Nanobody mutations against a Brassica zinc-binding domain protein

The target is a reverse transcriptase zinc-binding domain-containing protein from Brassica, possibly just one domain of it: MCLLCNSTSESRDHLYFDCPFSWGIWSVLASRCDLNPERDWSRVMNQLLGLNHGSPKGHLTILCWQACLYWVWSERNARLHRDVFRSSDALICRIDRQIRDKILSFRETNPTVSSVMMLQWLP

The starting binder is a nanobody, numbered sequentially along its chain: QVQLVESGGGLVQAGGSLRLSCAASGFTVSKYAMYWYRQAPGKEREWVAAIFKKEDRTEYADSVKGRFTISRDNAKNTVYLQMNSLKPEDTAVYYCYVWRPSSYWGQGTQVTVSA

The two are predicted to dock like this:
Amino acid sequence: MCLLCNSTSESRDHLYFDCPFSWGIWSVLASRCDLNPERDWSRVMNQLLGLNHGSPKGHLTILCWQACLYWVWSERNARLHRDVFRSSDALICRIDRQIRDKILSFRETNPTVSSVMMLQWLP
Amino acid sequence: QVQLVESGGGLVQAGGSLRLSCAASGFTVSKYAMYWYRQAPGKEREWVAAIFKKEDRTEYADSVKGRFTISRDNAKNTVYLQMNSLKPEDTAVYYCYVWRPSSYWGQGTQVTVSA
Repeated sequence: MCLLCNSTSESRDHLYFDCPFSWGIWSVLASRCDLNPERDWSRVMNQLLGLNHGSPKGHLTILCWQACLYWVWSERNARLHRDVFRSSDALICRIDRQIRDKILSFRETNPTVSSVMMLQWLP
Repeated sequence: QVQLVESGGGLVQAGGSLRLSCAASGFTVSKYAMYWYRQAPGKEREWVAAIFKKEDRTEYADSVKGRFTISRDNAKNTVYLQMNSLKPEDTAVYYCYVWRPSSYWGQGTQVTVSA
């Protein structure tokens, strides 16, 4: 049983994309990066492979993807092992903070990329 | 300031239809992905439908796919959720949502589907 939505067997595809909890999170983050997110693992991987990873927007999208994977897995494990629950909105908020911190970490080494990413991330 | 106001909820018999509206102010709905969520009693909010700014692509939770349609009217700055073939399990408070990079929720509108 998926610990995030409590409706279907847990699988990688379900945990991250078929599950309305997880996909709700990813869809919000991806839309900030101007990506219309797909609904399954193979299609999302194809979208990510199609990005221009040398561009600030492409790099930002990959950062959001990585953060989403980590925090969805973390929430699943928190529910399983510690009986601790966070809402999808709480996870989006945590990911937003992490993304902003990561963008700012580039400020000394690549200030132009950092600025472009932040403009894309903040309206 | 950003405000989302839902309306159109009510009591309906199973098999019936309702159309929810989300009137937005403080931003332009066409420039953001817009979402509907719902929360049944004793459950967490769950995502229902999304409409994305790029090409107005829509996506739906599996439980509502084929029965619900999200749309927007940019002239009225309003998002809609057309709900057809309603089932008792669709009973919930329905919320409009946008993330800019802060979460903004409407107050919600109650939908009750009787058997």

All structures and effects on binding described here are a model's predictions, presumably reasonable ones, and none has been measured.

What does P101I do in the nanobody's CDR3 loop? It is predicted to destabilize the complex severely. Pro101 lies against the target's Leu122 and Pro123, and its backbone hydrogen-bonds to the target's Arg100. The variant cannot be placed reliably, so its contacts are unknown, but isoleucine, which branches next to the backbone, may be the wrong shape here.

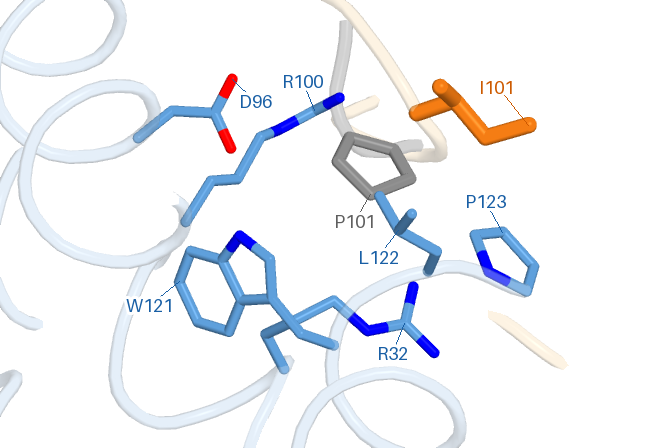
P101I laid onto the earlier pose near the target's Arg100, Leu122 and Pro123, with the old side chain gray, the new one orange and target residues blue. Throughout, dashed lines are the polar contacts of just the one model drawn; the text goes by what most predictions agree on, which may be fewer bonds.

How does F52P in CDR2 fare? Strong destabilization is predicted, and the binding geometry becomes uncertain. Phe52 covers the target's Trp23, Ser27, Ser31 and Pro37. Proline probably cannot span that surface, and it may also distort the backbone.

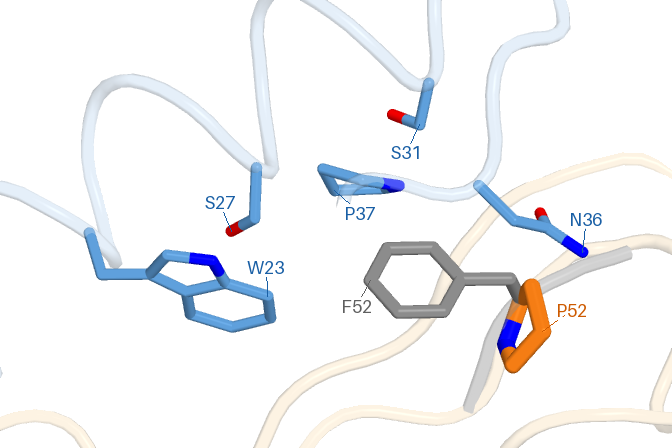
F52P laid onto the earlier pose, with the target's Trp23, Ser27, Ser31 and Pro37.

What happens with K54Y, also in CDR2? The variant is predicted to destabilize the complex. Lys54 rests against the target's Asn36 and hydrogen-bonds to it through its own backbone. No dependable arrangement emerges with tyrosine, whose rigid ring may suit this target loop less well than a flexible chain.

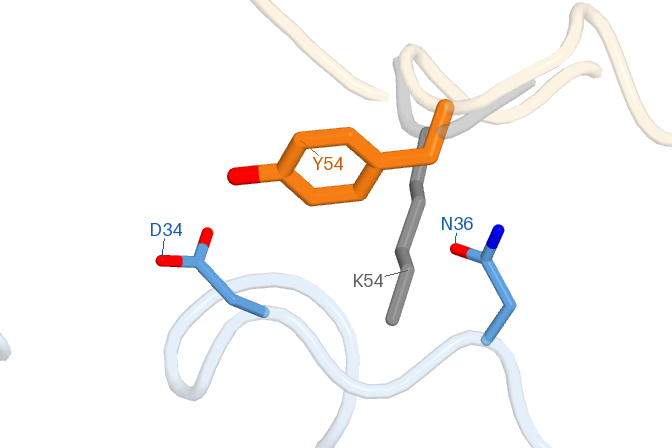
K54Y beside the target's Asp34 and Asn36.

What is the effect of W99A in CDR3? The predicted complex is less stable. Trp99 reaches the target's Val28, Arg32, Ile92, Asp96 and Trp121. The variant's placement is unclear, but alanine's methyl group would presumably leave this partly hydrophobic site unfilled.

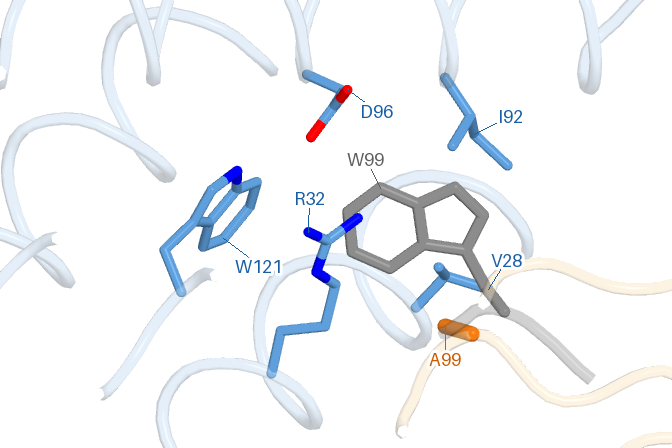
W99A among the target's Val28, Arg32, Ile92, Asp96 and Trp121.

Where does A33M in CDR1 lead? It is predicted to destabilize the complex greatly. Ala33 only grazes the target's Ser31, and the methionine variant has no trustworthy docked structure. There may simply be too little room for a long side chain.

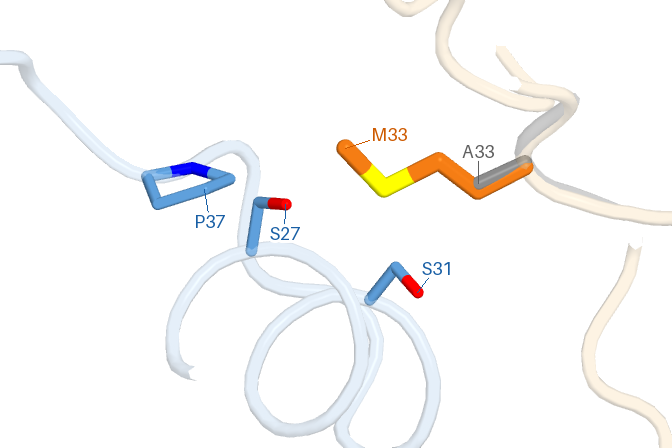
A33M laid onto the earlier pose, near the target's Ser27, Ser31 and Pro37.

What about Y35L, in the same loop? The model predicts destabilization and leaves the binding mode unresolved. Tyr35 sits against the target's Ser27 and Val28, hydrogen-bonding to their backbone and to Ser31. Leucine is hydrophobic but has neither a ring nor a hydroxyl, so it probably cannot serve this helix face as well.

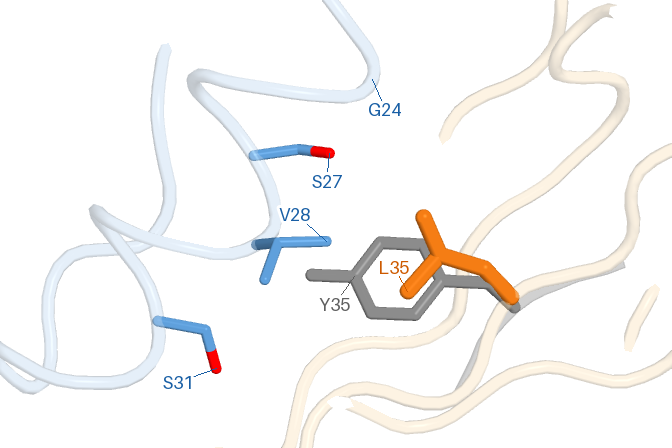
Y35L facing the target's Gly24, Ser27, Val28 and Ser31.

How does P101F compare with the starting design? It is predicted to stabilize the complex and becomes the current lead. Phe101 gives up the backbone hydrogen bond to the target's Arg100, but keeps contact with Leu122 and Pro123 and adds Arg32. The binder's Tyr35 gains a hydrogen bond to Ser27, while its Trp47, Lys53 and Trp99 let go of the target's Pro20, Asp34 and Trp121, respectively. Given the isoleucine result, a flat ring seems to matter more than hydrophobicity alone.

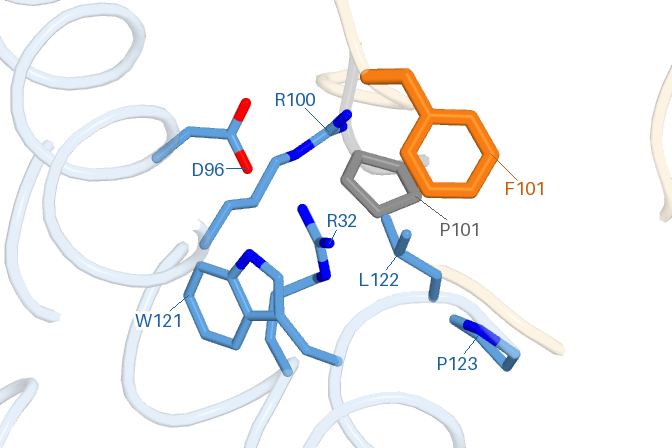
P101F with the target's Arg32, Arg100, Leu122 and Pro123.

What does W99F do to this lead? Further stabilization is predicted, and the mutation is carried forward. Like tryptophan, Phe99 contacts the target's Val28, Arg32, Ile92 and Asp96, and it also reaches Cys93. The backbone of the binder's Arg100 now hydrogen-bonds to Arg32, although Phe101 loses the target's Pro123 and the binder's Ser103 loses its hydrogen bond to Asp89. The smaller ring may settle in more comfortably while still filling space that alanine cannot.

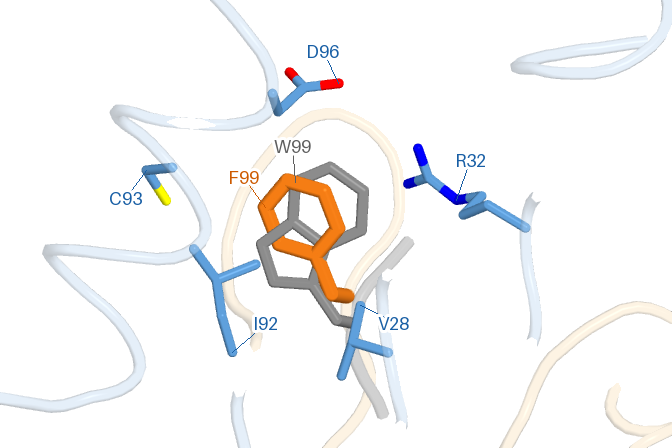
W99F among the target's Val28, Arg32, Ile92, Cys93 and Asp96.

What follows from R100L in the binder's CDR3? This variant is predicted to stabilize the complex and takes over as the current lead. Leu100 retains the backbone hydrogen bond to the target's Arg32 and adds side-chain contact with Pro123. Phe101 shifts from Leu122 to Pro123, and in the framework Glu44 forms a salt bridge with the target's Arg79 while Trp47 regains Pro20. Leucine plausibly helps by offering the proline a nonpolar partner and removing a positive charge near Arg32.

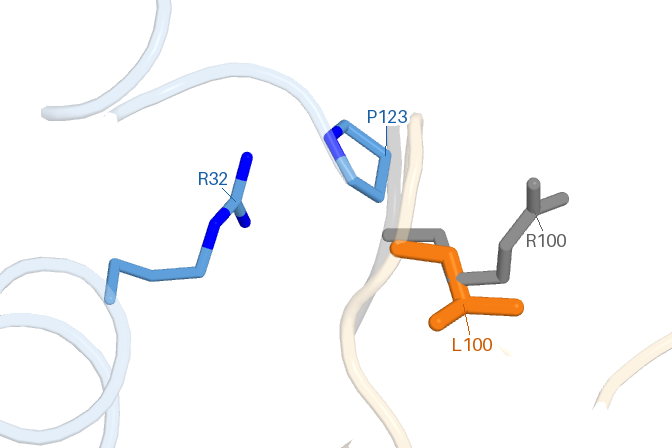
R100L beside the target's Arg32 and Pro123.

Does L100I change anything? It is predicted to destabilize the complex. Isoleucine makes the same backbone hydrogen bond to the target's Arg32 and the same contact with Pro123, so the contacts do not explain the difference. Its earlier branching might suit the loop less well.

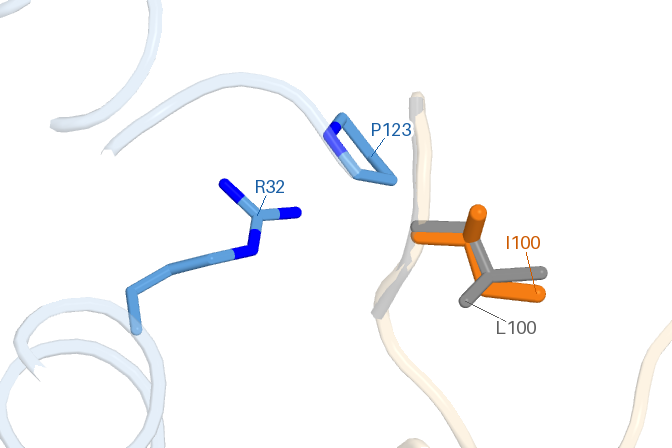
L100I beside the target's Arg32 and Pro123.

What comes of E59Y in CDR2? The predicted complex is more stable, making this the current lead. Glu59 lay against the target's Trp23 and Arg39 without forming a salt bridge. Tyr59 keeps Trp23, trades Arg39 for Pro37 and hydrogen-bonds to the Pro37 backbone, a bond the binder's Arg57 gives up. The binder's Phe52 also loses Trp23, and Tyr35 lies less closely against Ser27. A hydroxyl-bearing ring seems well matched to a site offering nonpolar rings and an accessible backbone.

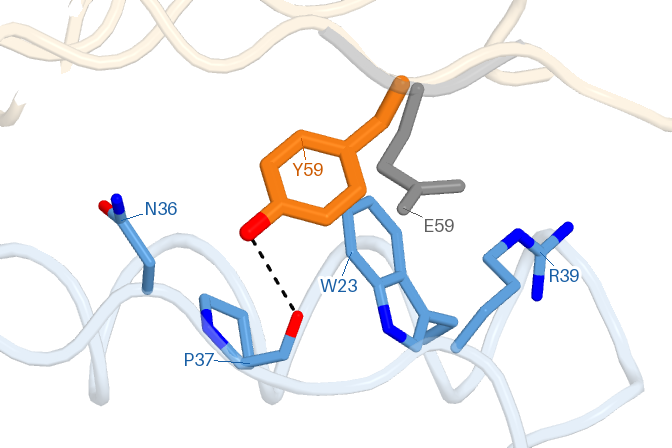
E59Y with the target's Trp23, Asn36, Pro37 and Arg39.

How does the reversion L100R fare in this setting? The model predicts a large destabilization. Arginine keeps the backbone hydrogen bond to the target's Arg32 but loses Pro123, and a new backbone hydrogen bond from the binder's Tyr60 to Arg39 evidently does not compensate. This supports the idea that the position needs a nonpolar side chain.

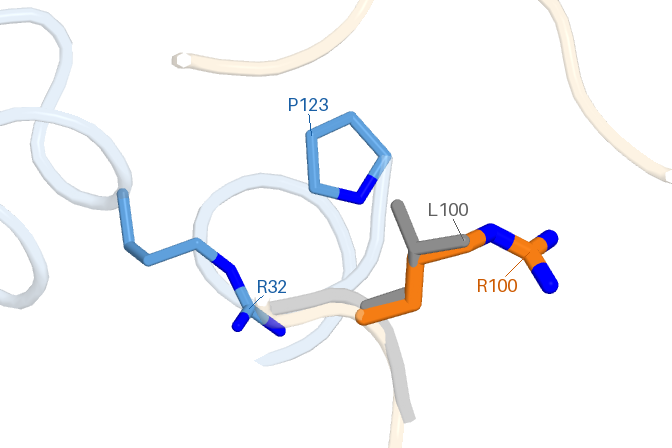
L100R beside the target's Arg32 and Pro123.

What does S103N do in CDR3? It is predicted to destabilize the complex sharply, leaving no reliable bound structure. In the current lead, Ser103 makes only glancing contact with the target's Asp89 and Cys93. That explains little, though the larger asparagine may crowd the target helix.

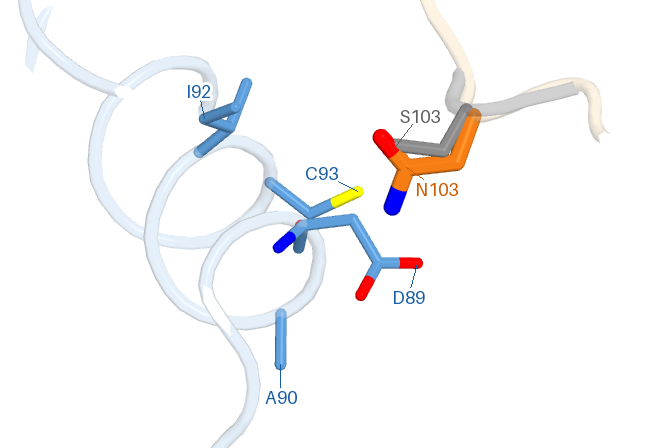
S103N laid onto the earlier pose, near the target's Asp89, Ala90, Ile92 and Cys93.

And K54Q in CDR2? Predicted stability is essentially unchanged, so the current lead keeps lysine. Gln54 loses the backbone hydrogen bond to the target's Asn36 and merely brushes Asp34 and Asn36, while the binder's Lys53 regains its salt bridge with Asp34. These changes may cancel out. The position appears to accept a flexible polar chain, charged or not, more readily than tyrosine.

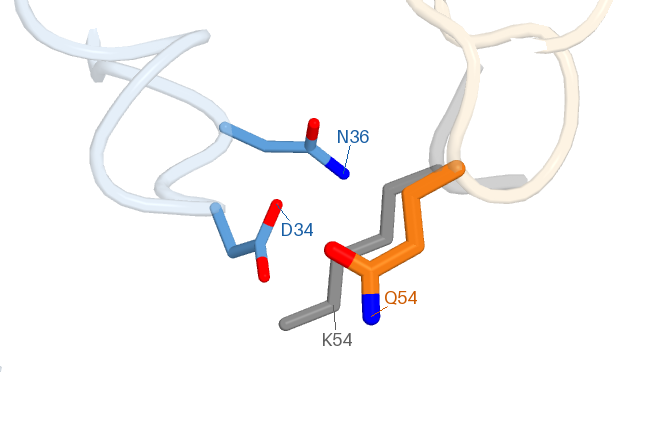
K54Q beside the target's Asp34 and Asn36.

What is the result of F99P in CDR3? Severe destabilization is predicted. Phe99 fills the space among the target's Val28, Arg32, Ile92 and Asp96, and the model cannot dock the proline variant with any certainty. Proline probably underfills the site, as alanine would, and restricts the loop's backbone as well.

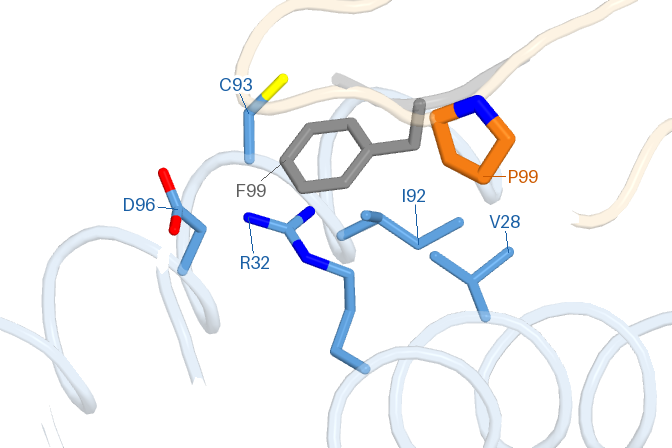
F99P laid onto the earlier pose, among the target's Val28, Arg32, Ile92 and Asp96.

How does F101Y compare with the current lead? It is predicted to neither stabilize nor destabilize the complex appreciably, and phenylalanine stays. Both rings rest on the target's Pro123, and the added hydroxyl finds no partner. The aromatic ring appears to be the useful feature.

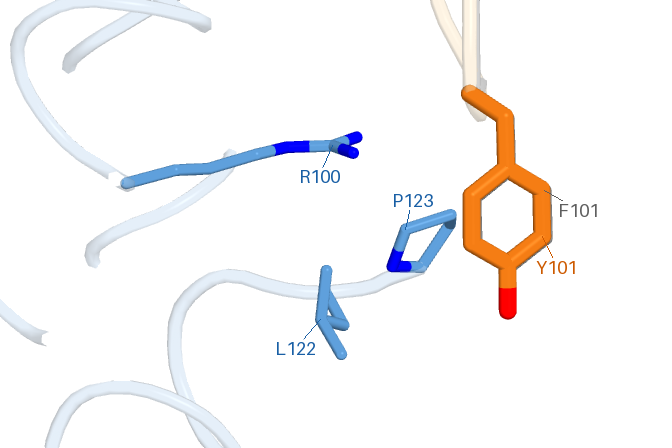
F101Y near the target's Arg100, Leu122 and Pro123.

What happens with Y59I in CDR2? The variant is predicted to destabilize the complex. Ile59 touches the target's Trp23 and Arg39, as glutamate did, but loses both the contact and the hydrogen bond with Pro37. The binder's Tyr35 settles back against Ser27, Phe52 trades Asn36 for Trp23, and the binder's Asp62 comes near the like-charged Asp18 of the target. Nonpolar bulk alone apparently cannot replace tyrosine.

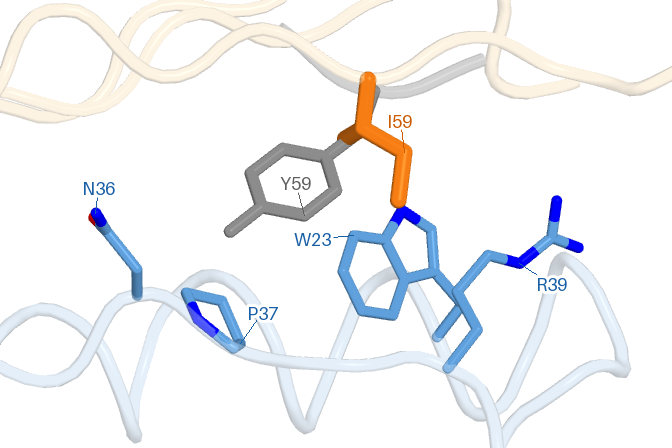
Y59I with the target's Trp23, Asn36, Pro37 and Arg39.

What about Y59S? Here too the prediction is destabilization. Ser59 contacts only the target's Trp23. The binder's Tyr35 and Phe52 rearrange as they did with isoleucine, and its Arg57 gains a hydrogen bond to the Asn36 backbone. Serine has a hydroxyl, but it is probably too short to carry that group to Pro37.

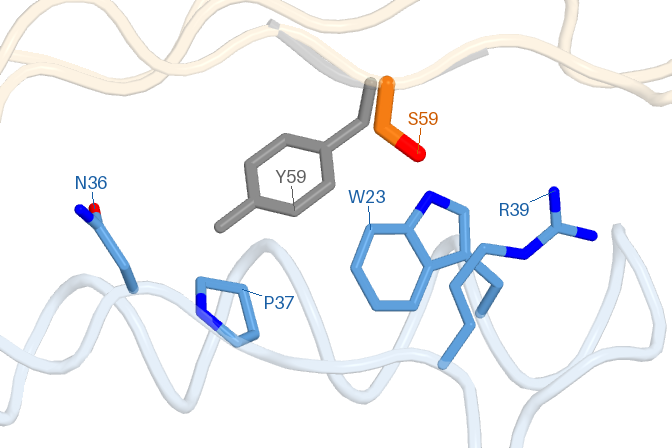
Y59S with the target's Trp23, Asn36, Pro37 and Arg39.

What does Y97N do at the base of CDR3? It is predicted to destabilize the complex markedly, and the variant's position on the target is uncertain. Tyr97 lies against the target's Asp89. The smaller asparagine would likely give up that surface and may support the loop less well.

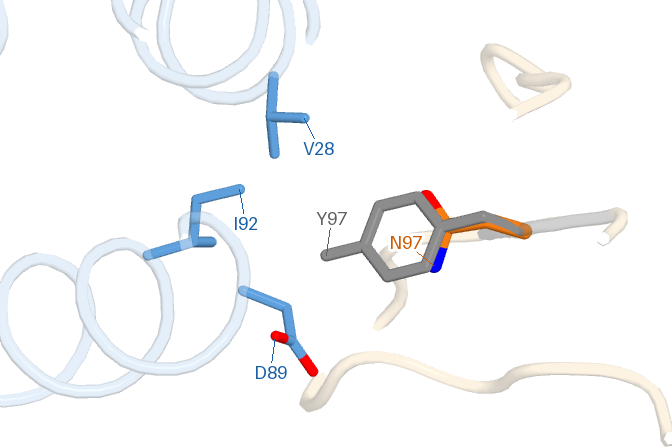
Y97N laid onto the earlier pose, near the target's Val28, Asp89 and Ile92.

The best design overall carries E59Y, W99F, R100L and P101F. It is predicted to form a much more stable complex than the starting nanobody, with a confidently modelled interface.

Its sequence is: QVQLVESGGGLVQAGGSLRLSCAASGFTVSKYAMYWYRQAPGKEREWVAAIFKKEDRTYYADSVKGRFTISRDNAKNTVYLQMNSLKPEDTAVYYCYVFLFSSYWGQGTQVTVSA

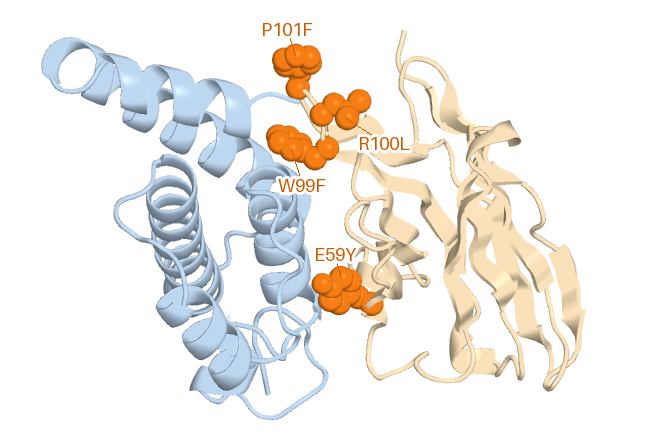
The whole final complex, with the target pale blue, the binder pale orange and the side chains that differ from the start as orange spheres.

For this target, the predictions favor aromatic and nonpolar side chains of particular shapes. In CDR3, they favor phenylalanine at 99 among the target's Val28, Arg32, Ile92 and Asp96, leucine at 100 and phenylalanine or tyrosine at 101 against Pro123, and tyrosine at 97 beside Asp89. They also favor Tyr35 and Phe52 on the target helix bearing Ser27, and Tyr59, whose ring meets Trp23 and Pro37 while it hydrogen-bonds to the backbone. Binder position 54 does equally well with lysine or glutamine. The binder's Trp47 and Trp105, and the salt bridges from its Glu44 and Arg57 to the target's Arg79 and Glu38, also contribute contacts, though none was tested by mutation.

The predictions argue against proline at binder positions 52 and 99, isoleucine at 59, 100 and 101, arginine at 100 and tyrosine at 54. They also discourage replacing the rings at 35, 59, 97 and 99 with small or aliphatic groups, or enlarging Ala33 and Ser103, where the larger residues tried are predicted to be very costly.